Designing a minibinder against Streptococcus FtsK

The target is the DNA translocase FtsK from Streptococcus, or possibly one domain of it: METNPFTLGFGKTPHTFISRTSEIQNVIEDFNSDLPASQSYLITGVRGSGKTVTMTAIANSLKEEGEWIIINLNPNRPLLETLVAKIYDQPDLQPLFIKAKFNLSLFGLGASFEKVAPVSDIEVALEKMLNQVKEIGKKVLVTIDEVTKSENIKIFTSSFQLLIREDLPIFLLMTGLYENIHELQNDSTLTFLYRAPRINLEPLDMVSIKNRYKEIFKIPASKAKRMAELTNGYSFAFQTLGYLCWKNREFLEDETALLPAYDDYLQSYVYQKLWTELSPQDRKVLSILSDEKLTKVKELREQLGFSSSMMSVYRDRLKRKGLIDVSSYGYVSLTLPRLNRYILDYEEL

The starting design is a minibinder of 90 residues: SRKDKVISAIMRFKRFIGDEESKELLKRVAKKIQDVEFDDEEKKEELLRLMAEAEEAFEEFMEAYKRGEDTDEAEEEALKRFREILKALE

Predicted complex (target, then binder):
Amino acid sequence: METNPFTLGFGKTPHTFISRTSEIQNVIEDFNSDLPASQSYLITGVRGSGKTVTMTAIANSLKEEGEWIIINLNPNRPLLETLVAKIYDQPDLQPLFIKAKFNLSLFGLGASFEKVAPVSDIEVALEKMLNQVKEIGKKVLVTIDEVTKSENIKIFTSSFQLLIREDLPIFLLMTGLYENIHELQNDSTLTFLYRAPRINLEPLDMVSIKNRYKEIFKIPASKAKRMAELTNGYSFAFQTLGYLCWKNREFLEDETALLPAYDDYLQSYVYQKLWTELSPQDRKVLSILSDEKLTKVKELREQLGFSSSMMSVYRDRLKRKGLIDVSSYGYVSLTLPRLNRYILDYEEL
Amino acid sequence: SRKDKVISAIMRFKRFIGDEESKELLKRVAKKIQDVEFDDEEKKEELLRLMAEAEEAFEEFMEAYKRGEDTDEAEEEALKRFREILKALE
């Protein structure tokens, strides 16, 4: 049986994905430049927008060039210690460290990620290792997925800034939700990150989604267009809808049978968690809105009992979260596909 | 909790049910479970067993549905299990 070309797991490179070619290529070109404009990029977007996929695509492309060492770090663990250990354990670099008589024990560092050492000792170890990497013409890319403003991130980015000042070949990609990246960049103690370029992931090109479905399923353009419309350009929705239609080909012909399964997956993988992250007032605002119809801001404000200034605060807040569309003057709608269906089902209890 | 899981399963299952009588049955079961109080240890154990069996029947229905298999028997079995919970609560 053929492998499903669609992927439901976040954090994996899917078999089928719609490339954000311009965004990916710009980062790759900059990182490969002799004088990069930045050694770090921040990737933002709503949950399921393809942040991890985009970061992974950049990392894989660079890895395939043969001169890049990719180090993936978990933001919930000690970042500097893990980075040191992972660079030290690189098979391509082990001969260099042996020849240089470099050993982590000289810095009070073992093979254990649980050992605590002074940050200054870790920075010296990194500096020496990265100088060896530089001498053989290689570069290190560090990736960190789902960042928040945390002590681990503060310590790491402070050390990272020192390393790049030393002209060391270390580069950084981080992903995070809009609000988390906003908080991180606006922290006055993290001035380096304020200037880091940001890639804001917008919905995918609908024509590209349609063409990919047509190619995979061998269906008429009108059917592929309808499938694309059901995704509203969101990567998680593209993967979910495609996965279901591949697993059960009758779904291609029976949308009524498809939608309950589609809604169930969207809830389980995205909307349930999204909903728990929202305040009660955020939920109240979204419950009035529709992803199929525009809602007049005046009517929304009146139903909520909001002043004009309060309405503006919540519009800005929800827009920054990527949950509402305000592009039509005086109107508001939901951005995410079938979100109103999830809200109605949730409220039925 | 077991209550929360069964209520979630009921509301998910309802999306797949076309028959209005069965949908109403499922709503009633969810409401009764939401309000239940355990005042008898033997009664509590029996109800928890029925809830686990209903969850299992629902998951078997979901797997068959997602694979495009015939779901008629699995649907009937899941509805039967939820009906047994309702009977136990009345």
């Amino acid at each position: 049986m053929e492998t499903n070309p669609f992927t439901l797991g976040f954090g994996k490179t899917p078999h089928t994905f719609i490339s954000r070619t311009s965004e990916i290529q710009n980062v790759i070109e900059d990182f490969n430049s002799d004088l990069p404009a930045s050694q770090s990029y921040l990737i933002t977007g709503v949950r399921g927008s393809g942040k991890t996929v985009t970061m992974t695509a950049i990392a894989n492309s660079l890895k395939e060039e043969g001169e890049w060492i990719i180090i993936n770090l978990n933001p919930n663990r000690p970042l500097l210690e893990t980075l040191v250990a992972k660079i030290y354990d690189q098979p391509d670099l082990q001969p260099l460290f042996i020849k240089a008589k470099f050993n982590l024990s000289l810095f009070g560092l073992g093979a254990s990620f649980e050992k605590v050492a002074p940050v200054s000792d870790i920075e010296v170890a990194l500096e020496k290792m990265l100088n060896q990497v530089k001498e053989i013409g290689k570069k290190v890319l560090v990736t960190i997925d789902e960042v928040t403003k945390s002590e681990n991130i503060k310590i790491f980015t402070s050390s990272f800034q020192l390393l790049i000042r030393e002209d060391l070949p270390i580069f950084l990609l981080m992903t995070g939700l809009y609000e988390n990246i906003h908080e991180l960049q606006n922290d006055s103690t993290l001035t380096f990150l304020y200037r880091a370029p940001r890639i804001n992931l917008e919905p995918l090109d609908m024509v590209s989604i349609k063409n990919r479905y047509k190619e995979i399923f061998k269906i008429p353009a009108s059917k592929a267009k309808r499938m694309a419309e059901l995704t509203n350009g969101y990567s998680f929705a593209f993967q979910t809808l495609g996965y279901l239609c591949w697993k059960n080909r009758e779904f291609l012909e029976d949308e009524t049978a498809l939608l309950p399964a589609y809604d169930d997956y969207l809830q389980s993988y995205v909307y349930q968690k999204l909903w728990t992250e929202l305040s009660p007032q955020d939920r109240k605002v979204l419950s009035i809105l529709s992803d199929e119809k525009l809602t007049k801001v005046k009517e929304l404000r009146e139903q909520l009992g909001f002043s004009s200034s309060m309405m503006s605060v919540y519009r800005d807040r929800l827009k920054r979260k990527g949950l509402i569309d305000v592009s039509s003057y005086g109107y508001v709608s939901l951005t995410l596909p079938r979100l109103n269906r999830y809200i109605l089902d949730y409220e039925e209890l | 909790s077991r209550k929360d899981k069964v209520i979630s399963a009921i509301m998910r299952f309802k999306r797949f049910i076309g028959d209005e009588e069965s949908k109403e049955l499922l709503k009633r079961v969810a409401k009764k479970i939401q309000d239940v109080e355990f005042d008898d240890e033997e009664k509590k154990e029996e109800l928890l067993r029925l809830m686990a069996e209903a969850e299992e029947a629902f998951e078997e229905f979901m797997e068959a549905y997602k694979r495009g298999e015939d779901t008629d028997e699995a649907e009937e079995e899941a509805l039967k299990r939820f009906r047994e919970i309702l009977k136990a609560l009345e």

The site on FtsK is mostly helical, and the binder meets it with its first and third helices. On the first, Ile7 and Met11 rest against target Leu349, with Met11 also touching target Glu348, and Phe16 lies on target Pro260 and Ala261. The same helix makes salt bridges from Arg12 to target Asp264, from Lys14 to target Glu348, and from Arg15 to target Asp264 and Asp345.

On the third helix, Tyr65 sits against target Phe251 and Ala261 and hydrogen bonds to the backbone of target Ala257, while Lys66 reaches target Asp264 and Tyr265.

Every structure and binding effect described here is computed, not measured. Each candidate carries one mutation in the binder and is compared with the template, the best design so far, which at first is the starting design.

Would Phe16 to Leu be likely to compromise the binder's hold on the target? Yes, the hold is predicted to weaken. In the template, the aromatic ring covers target Pro260 and Ala261, but with leucine the binder has no reliable placement on FtsK. Leucine is also hydrophobic, so the result suggests that this patch needs the breadth or flatness of a ring as well.

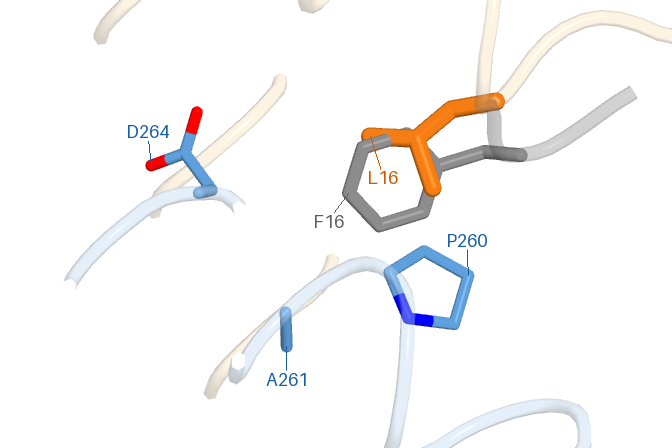
Phe16 to Leu, with the old side chain in gray, the new one in orange, and target Pro260, Ala261 and Asp264 in blue. Throughout, dashed lines are the polar contacts of just the one model drawn; the text goes by what most predictions agree on, which may be fewer bonds.

If Lys27 to Glu went into the binder, would the complex be more or less stable? Less stable, by prediction. Lys27, on the second helix, only grazes target Glu348, yet the mutation leaves the binding arrangement uncertain. A plausible reason is that reversing the charge sets one carboxylate near another, turning a mild attraction into repulsion.

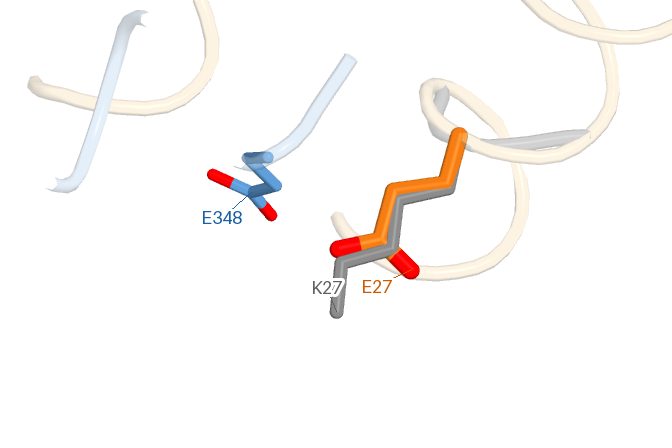
Lys27 to Glu near target Glu348, with the candidate laid onto the template's pose.

Is Ile7 to Leu harmful or helpful? Apparently neither, as predicted binding is about the same. Isoleucine rests against target Leu349, whereas leucine only brushes it, and binder Met11 gains a contact with target Gln267. These small shifts may offset each other, and the template keeps Ile7.

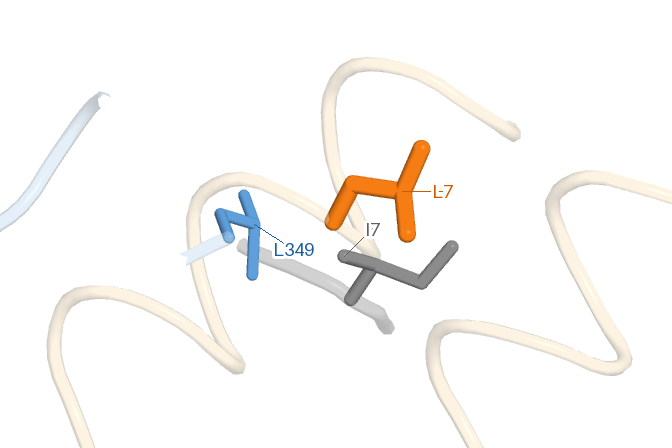
Ile7 to Leu beside target Leu349.

Would the Arg67 to Trp candidate be preferred over the template for engaging the target? No, the template is expected to bind better. Arg67, on the third helix, makes only glancing contact with target Lys247 and Asn248, and with tryptophan no convincing complex emerges. Since there is little contact to lose, the trouble may lie in accommodating a bulky, rigid ring.

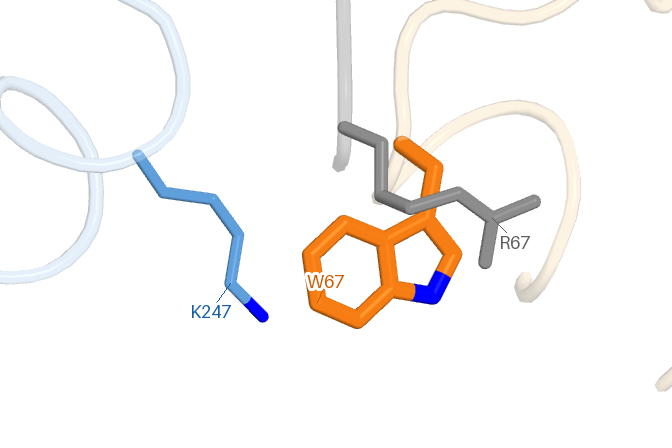
Arg67 to Trp beside target Lys247.

Is Gly68 to Ala likely to loosen the binder's grip? Yes, the modelled grip is weaker. Gly68 lies in the loop after the third helix, just within reach of target Asn248, and the alanine candidate cannot be placed with confidence. Glycine permits backbone angles that other residues find costly, so even an added methyl group may disturb this turn.

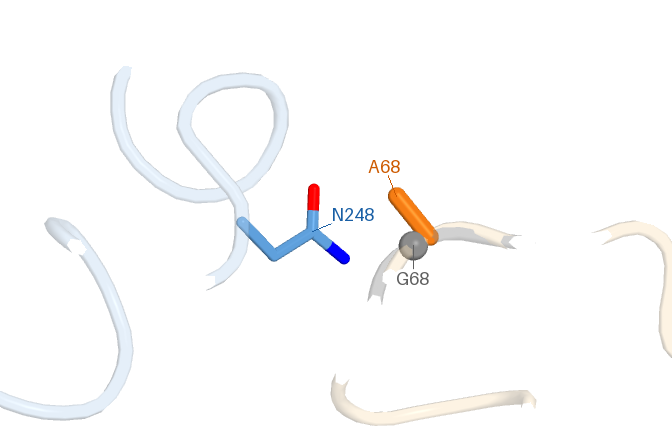
Gly68 to Ala beside target Asn248.

With Phe16 to Ser in the binder, would the complex gain or lose stability? It is predicted to lose stability. Small, polar serine has little to offer target Pro260 and Ala261 in place of the ring, and the binder's position becomes uncertain. Together with the leucine result, this points to a need for a broad nonpolar face here.

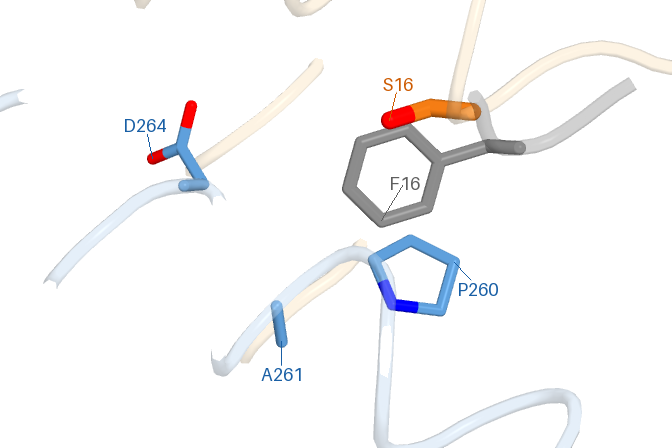
Phe16 to Ser with target Pro260, Ala261 and Asp264.

Does Lys66 to Arg harm or help? It appears to help, improving predicted binding. Arginine keeps the salt bridge to target Asp264 and the contact with target Tyr265, and also lies against target Lys247. Its longer reach and flat guanidinium group may fill this space better.

Elsewhere, binder Ser8 gains a hydrogen bond to target Gln272 and binder Met11 meets target Gln267, while binder Lys14 loses its salt bridge to target Glu348, so the benefit may not be wholly local. This candidate becomes the template.

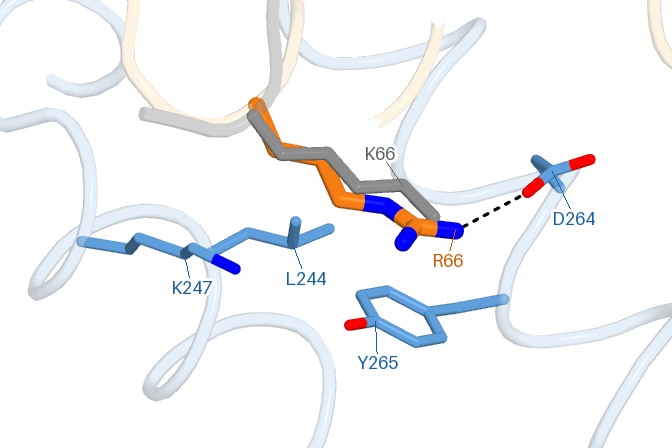
Lys66 to Arg among target Leu244, Lys247, Asp264 and Tyr265.

Would Gly68 to Ile be preferred over this new template? No, the template has the better computed binding. Where glycine lightly touches target Asn248, isoleucine leaves the binder without a dependable docking position. A side chain that branches close to the backbone restricts its conformation, which probably suits this loop poorly.

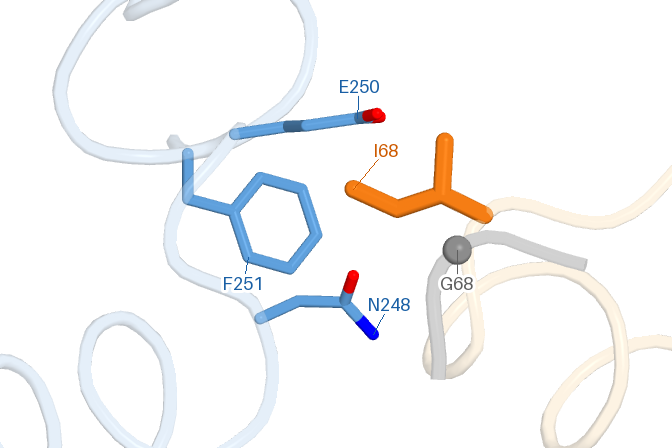
Gly68 to Ile near target Asn248, Glu250 and Phe251.

Would Arg2 to Glu compromise the hold on FtsK? That is unlikely, since the predicted hold stays about the same. Neither residue makes lasting contact with the target from the start of the first helix, which may be why this charge reversal is tolerated when the one at binder position 27 is not. The template retains Arg2.

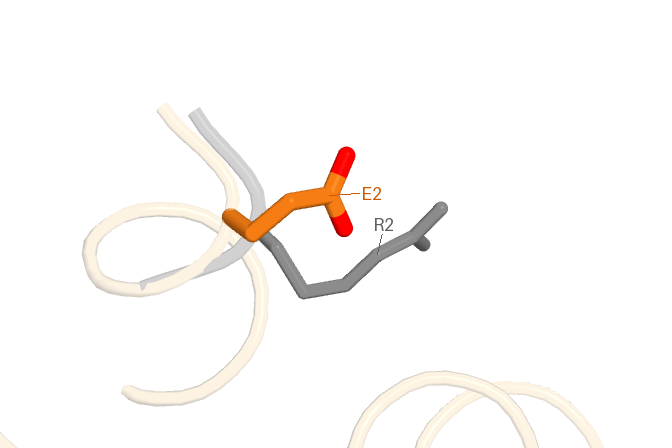
Arg2 to Glu, with no target residue close enough to be drawn.

If Arg67 to Met went into the binder, would the complex be more or less stable? About equally stable, as modelled. Methionine skims target Lys247 and Asn248 much as arginine does, although binder Ser8 loses its hydrogen bond to target Gln272 and binder Arg66 no longer rests on target Lys247. Set beside the tryptophan result, this suggests that a slender, flexible side chain matters more here than a positive charge. The mutation is not carried forward.

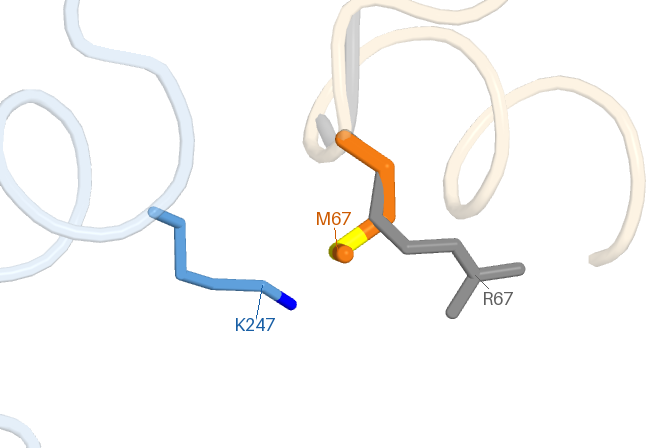
Arg67 to Met beside target Lys247.

Is Gly68 to Ser harmful or helpful? Apparently very harmful, with a large drop in predicted binding. Glycine's faint contact with target Asn248 gives way to a complex with no trustworthy arrangement. Serine is small and can form hydrogen bonds, but neither quality seems to replace glycine's backbone freedom.

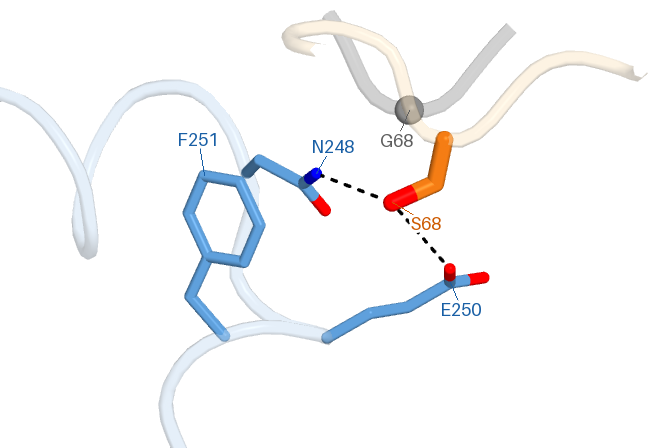
Gly68 to Ser near target Asn248, Glu250 and Phe251.

Would the Arg12 to Tyr candidate engage the target better than the template? No, the template is predicted to bind far better. From the first helix, Arg12 lies along target Asp264 and Gln267 and forms a salt bridge with the aspartate. With tyrosine, no clear binding mode is found. The neutral ring cannot make that salt bridge and may also fit badly, and this candidate does not separate the two effects.

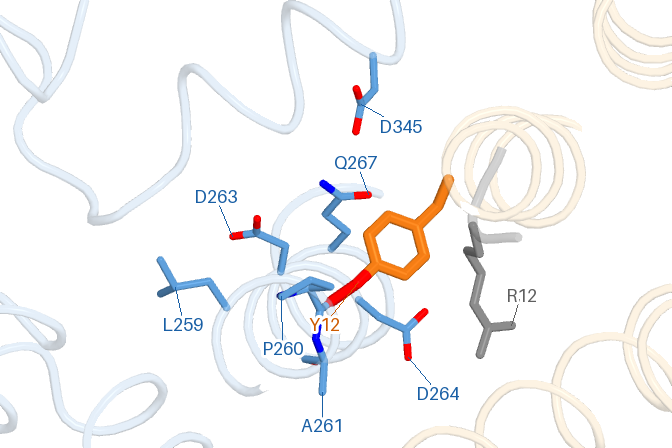
Arg12 to Tyr with nearby target residues, including Asp263, Asp264, Gln267 and Asp345.

Is Gly68 to Glu likely to compromise the binder's hold? Yes, the hold is expected to weaken greatly. Glycine scarcely meets target Asn248, and with glutamate the binder cannot be reliably positioned. Repulsion from nearby target Glu250 could contribute, but alanine, isoleucine and serine all lose ground without a charge. The likelier common cause is that the loop needs glycine's flexibility or its lack of a side chain.

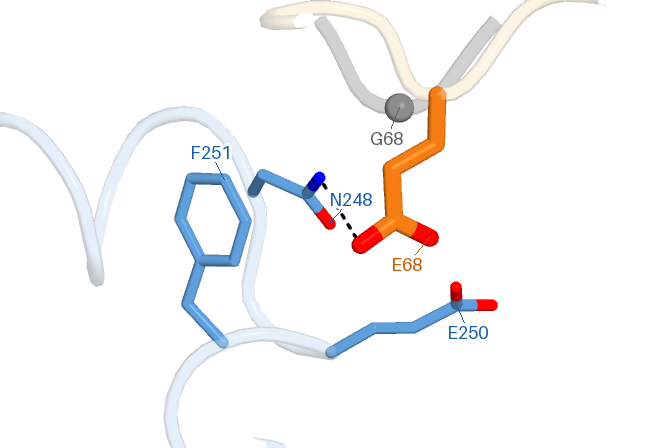
Gly68 to Glu near target Asn248, Glu250 and Phe251.

Would Met62 to Leu make the complex more or less stable? Much more stable, according to the prediction. On the third helix, methionine presses against target Asp264, whereas leucine hardly reaches it. Binder Lys14 recovers its salt bridge to target Glu348, and binder Tyr65 settles against target Ala257. Meanwhile, binder Ser8 loses its hydrogen bond to target Gln272, and binder Met11 parts from target Gln267 and Tyr342.

These contacts do not explain so large a gain. One possibility is that leucine, which favors helices and is less flexible than methionine, steadies the binder's own structure. The template now carries both Leu62 and Arg66.

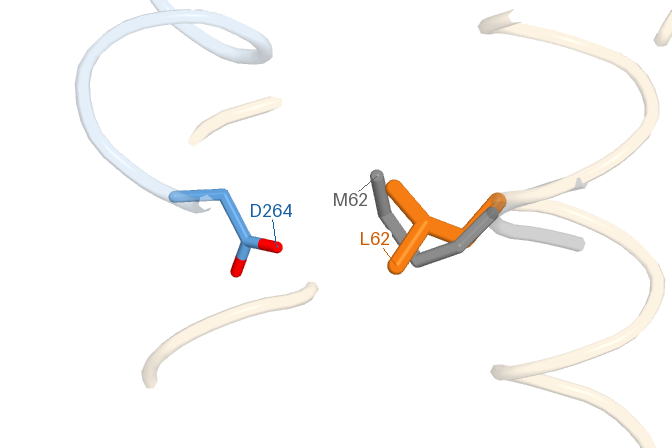
Met62 to Leu beside target Asp264.

Is Arg66 to Val harmful or helpful? Helpful, it seems, as computed binding improves. Arginine lies against target Lys247 and Tyr265, hydrogen bonds to that tyrosine and forms a salt bridge with target Asp264. Valine gives up the polar interactions, keeps the packing and adds target Leu244. Binder Ser8 regains target Gln272 and binder Met11 regains target Gln267 and Tyr342, while binder Arg15 loses its salt bridge to target Asp264.

From lysine to arginine to valine, each step widens the packing at position 66, which suggests that fit matters more here than charge, though valine is tried only alongside Leu62. Val66 is kept.

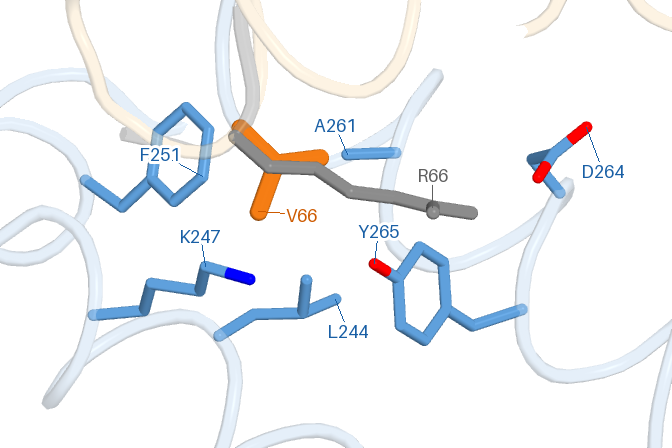
Arg66 to Val among target Leu244, Lys247, Phe251, Ala261, Asp264 and Tyr265.

The best design overall differs from the start by Met62 to Leu and Lys66 to Val. It is predicted to bind far better than the starting design, and its interface is modelled with confidence.

Its sequence is: SRKDKVISAIMRFKRFIGDEESKELLKRVAKKIQDVEFDDEEKKEELLRLMAEAEEAFEEFLEAYVRGEDTDEAEEEALKRFREILKALE

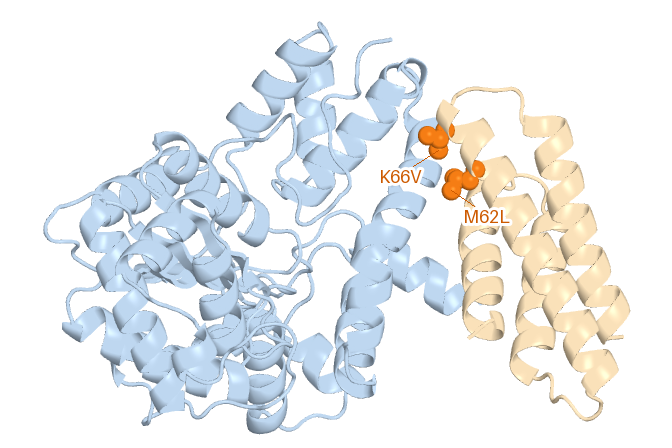
The whole final complex, with FtsK in pale blue, the binder in pale orange, and binder Leu62 and Val66 as orange spheres.

Against this target, the predictions favor a first helix that offers positive side chains to the acidic residues of the site. Binder Arg12 pairs with target Asp264, Lys14 with target Glu348, and Arg15 with target Asp345, while Ser8 hydrogen bonds to target Gln267 and Gln272. Nonpolar contact comes from an aromatic ring at binder position 16, over target Pro260 and Ala261, and from Met11, against target Tyr342, Tyr346 and Leu349. Of these binder positions, only 12 and 16 are tested by mutation, so the case for the others rests on their modelled contacts.

On the third helix, the predictions favor leucine at position 62 and a compact hydrophobic side chain at 66, facing target Leu244, Lys247 and Tyr265. Between them, the unmutated Tyr65 covers target Phe251, Ala257 and Ala261. They disfavor replacing binder Gly68, trading Phe16 for a smaller nonaromatic residue, putting a bulky ring at binder position 12 or 67, and placing a negative charge at binder position 27, near target Glu348.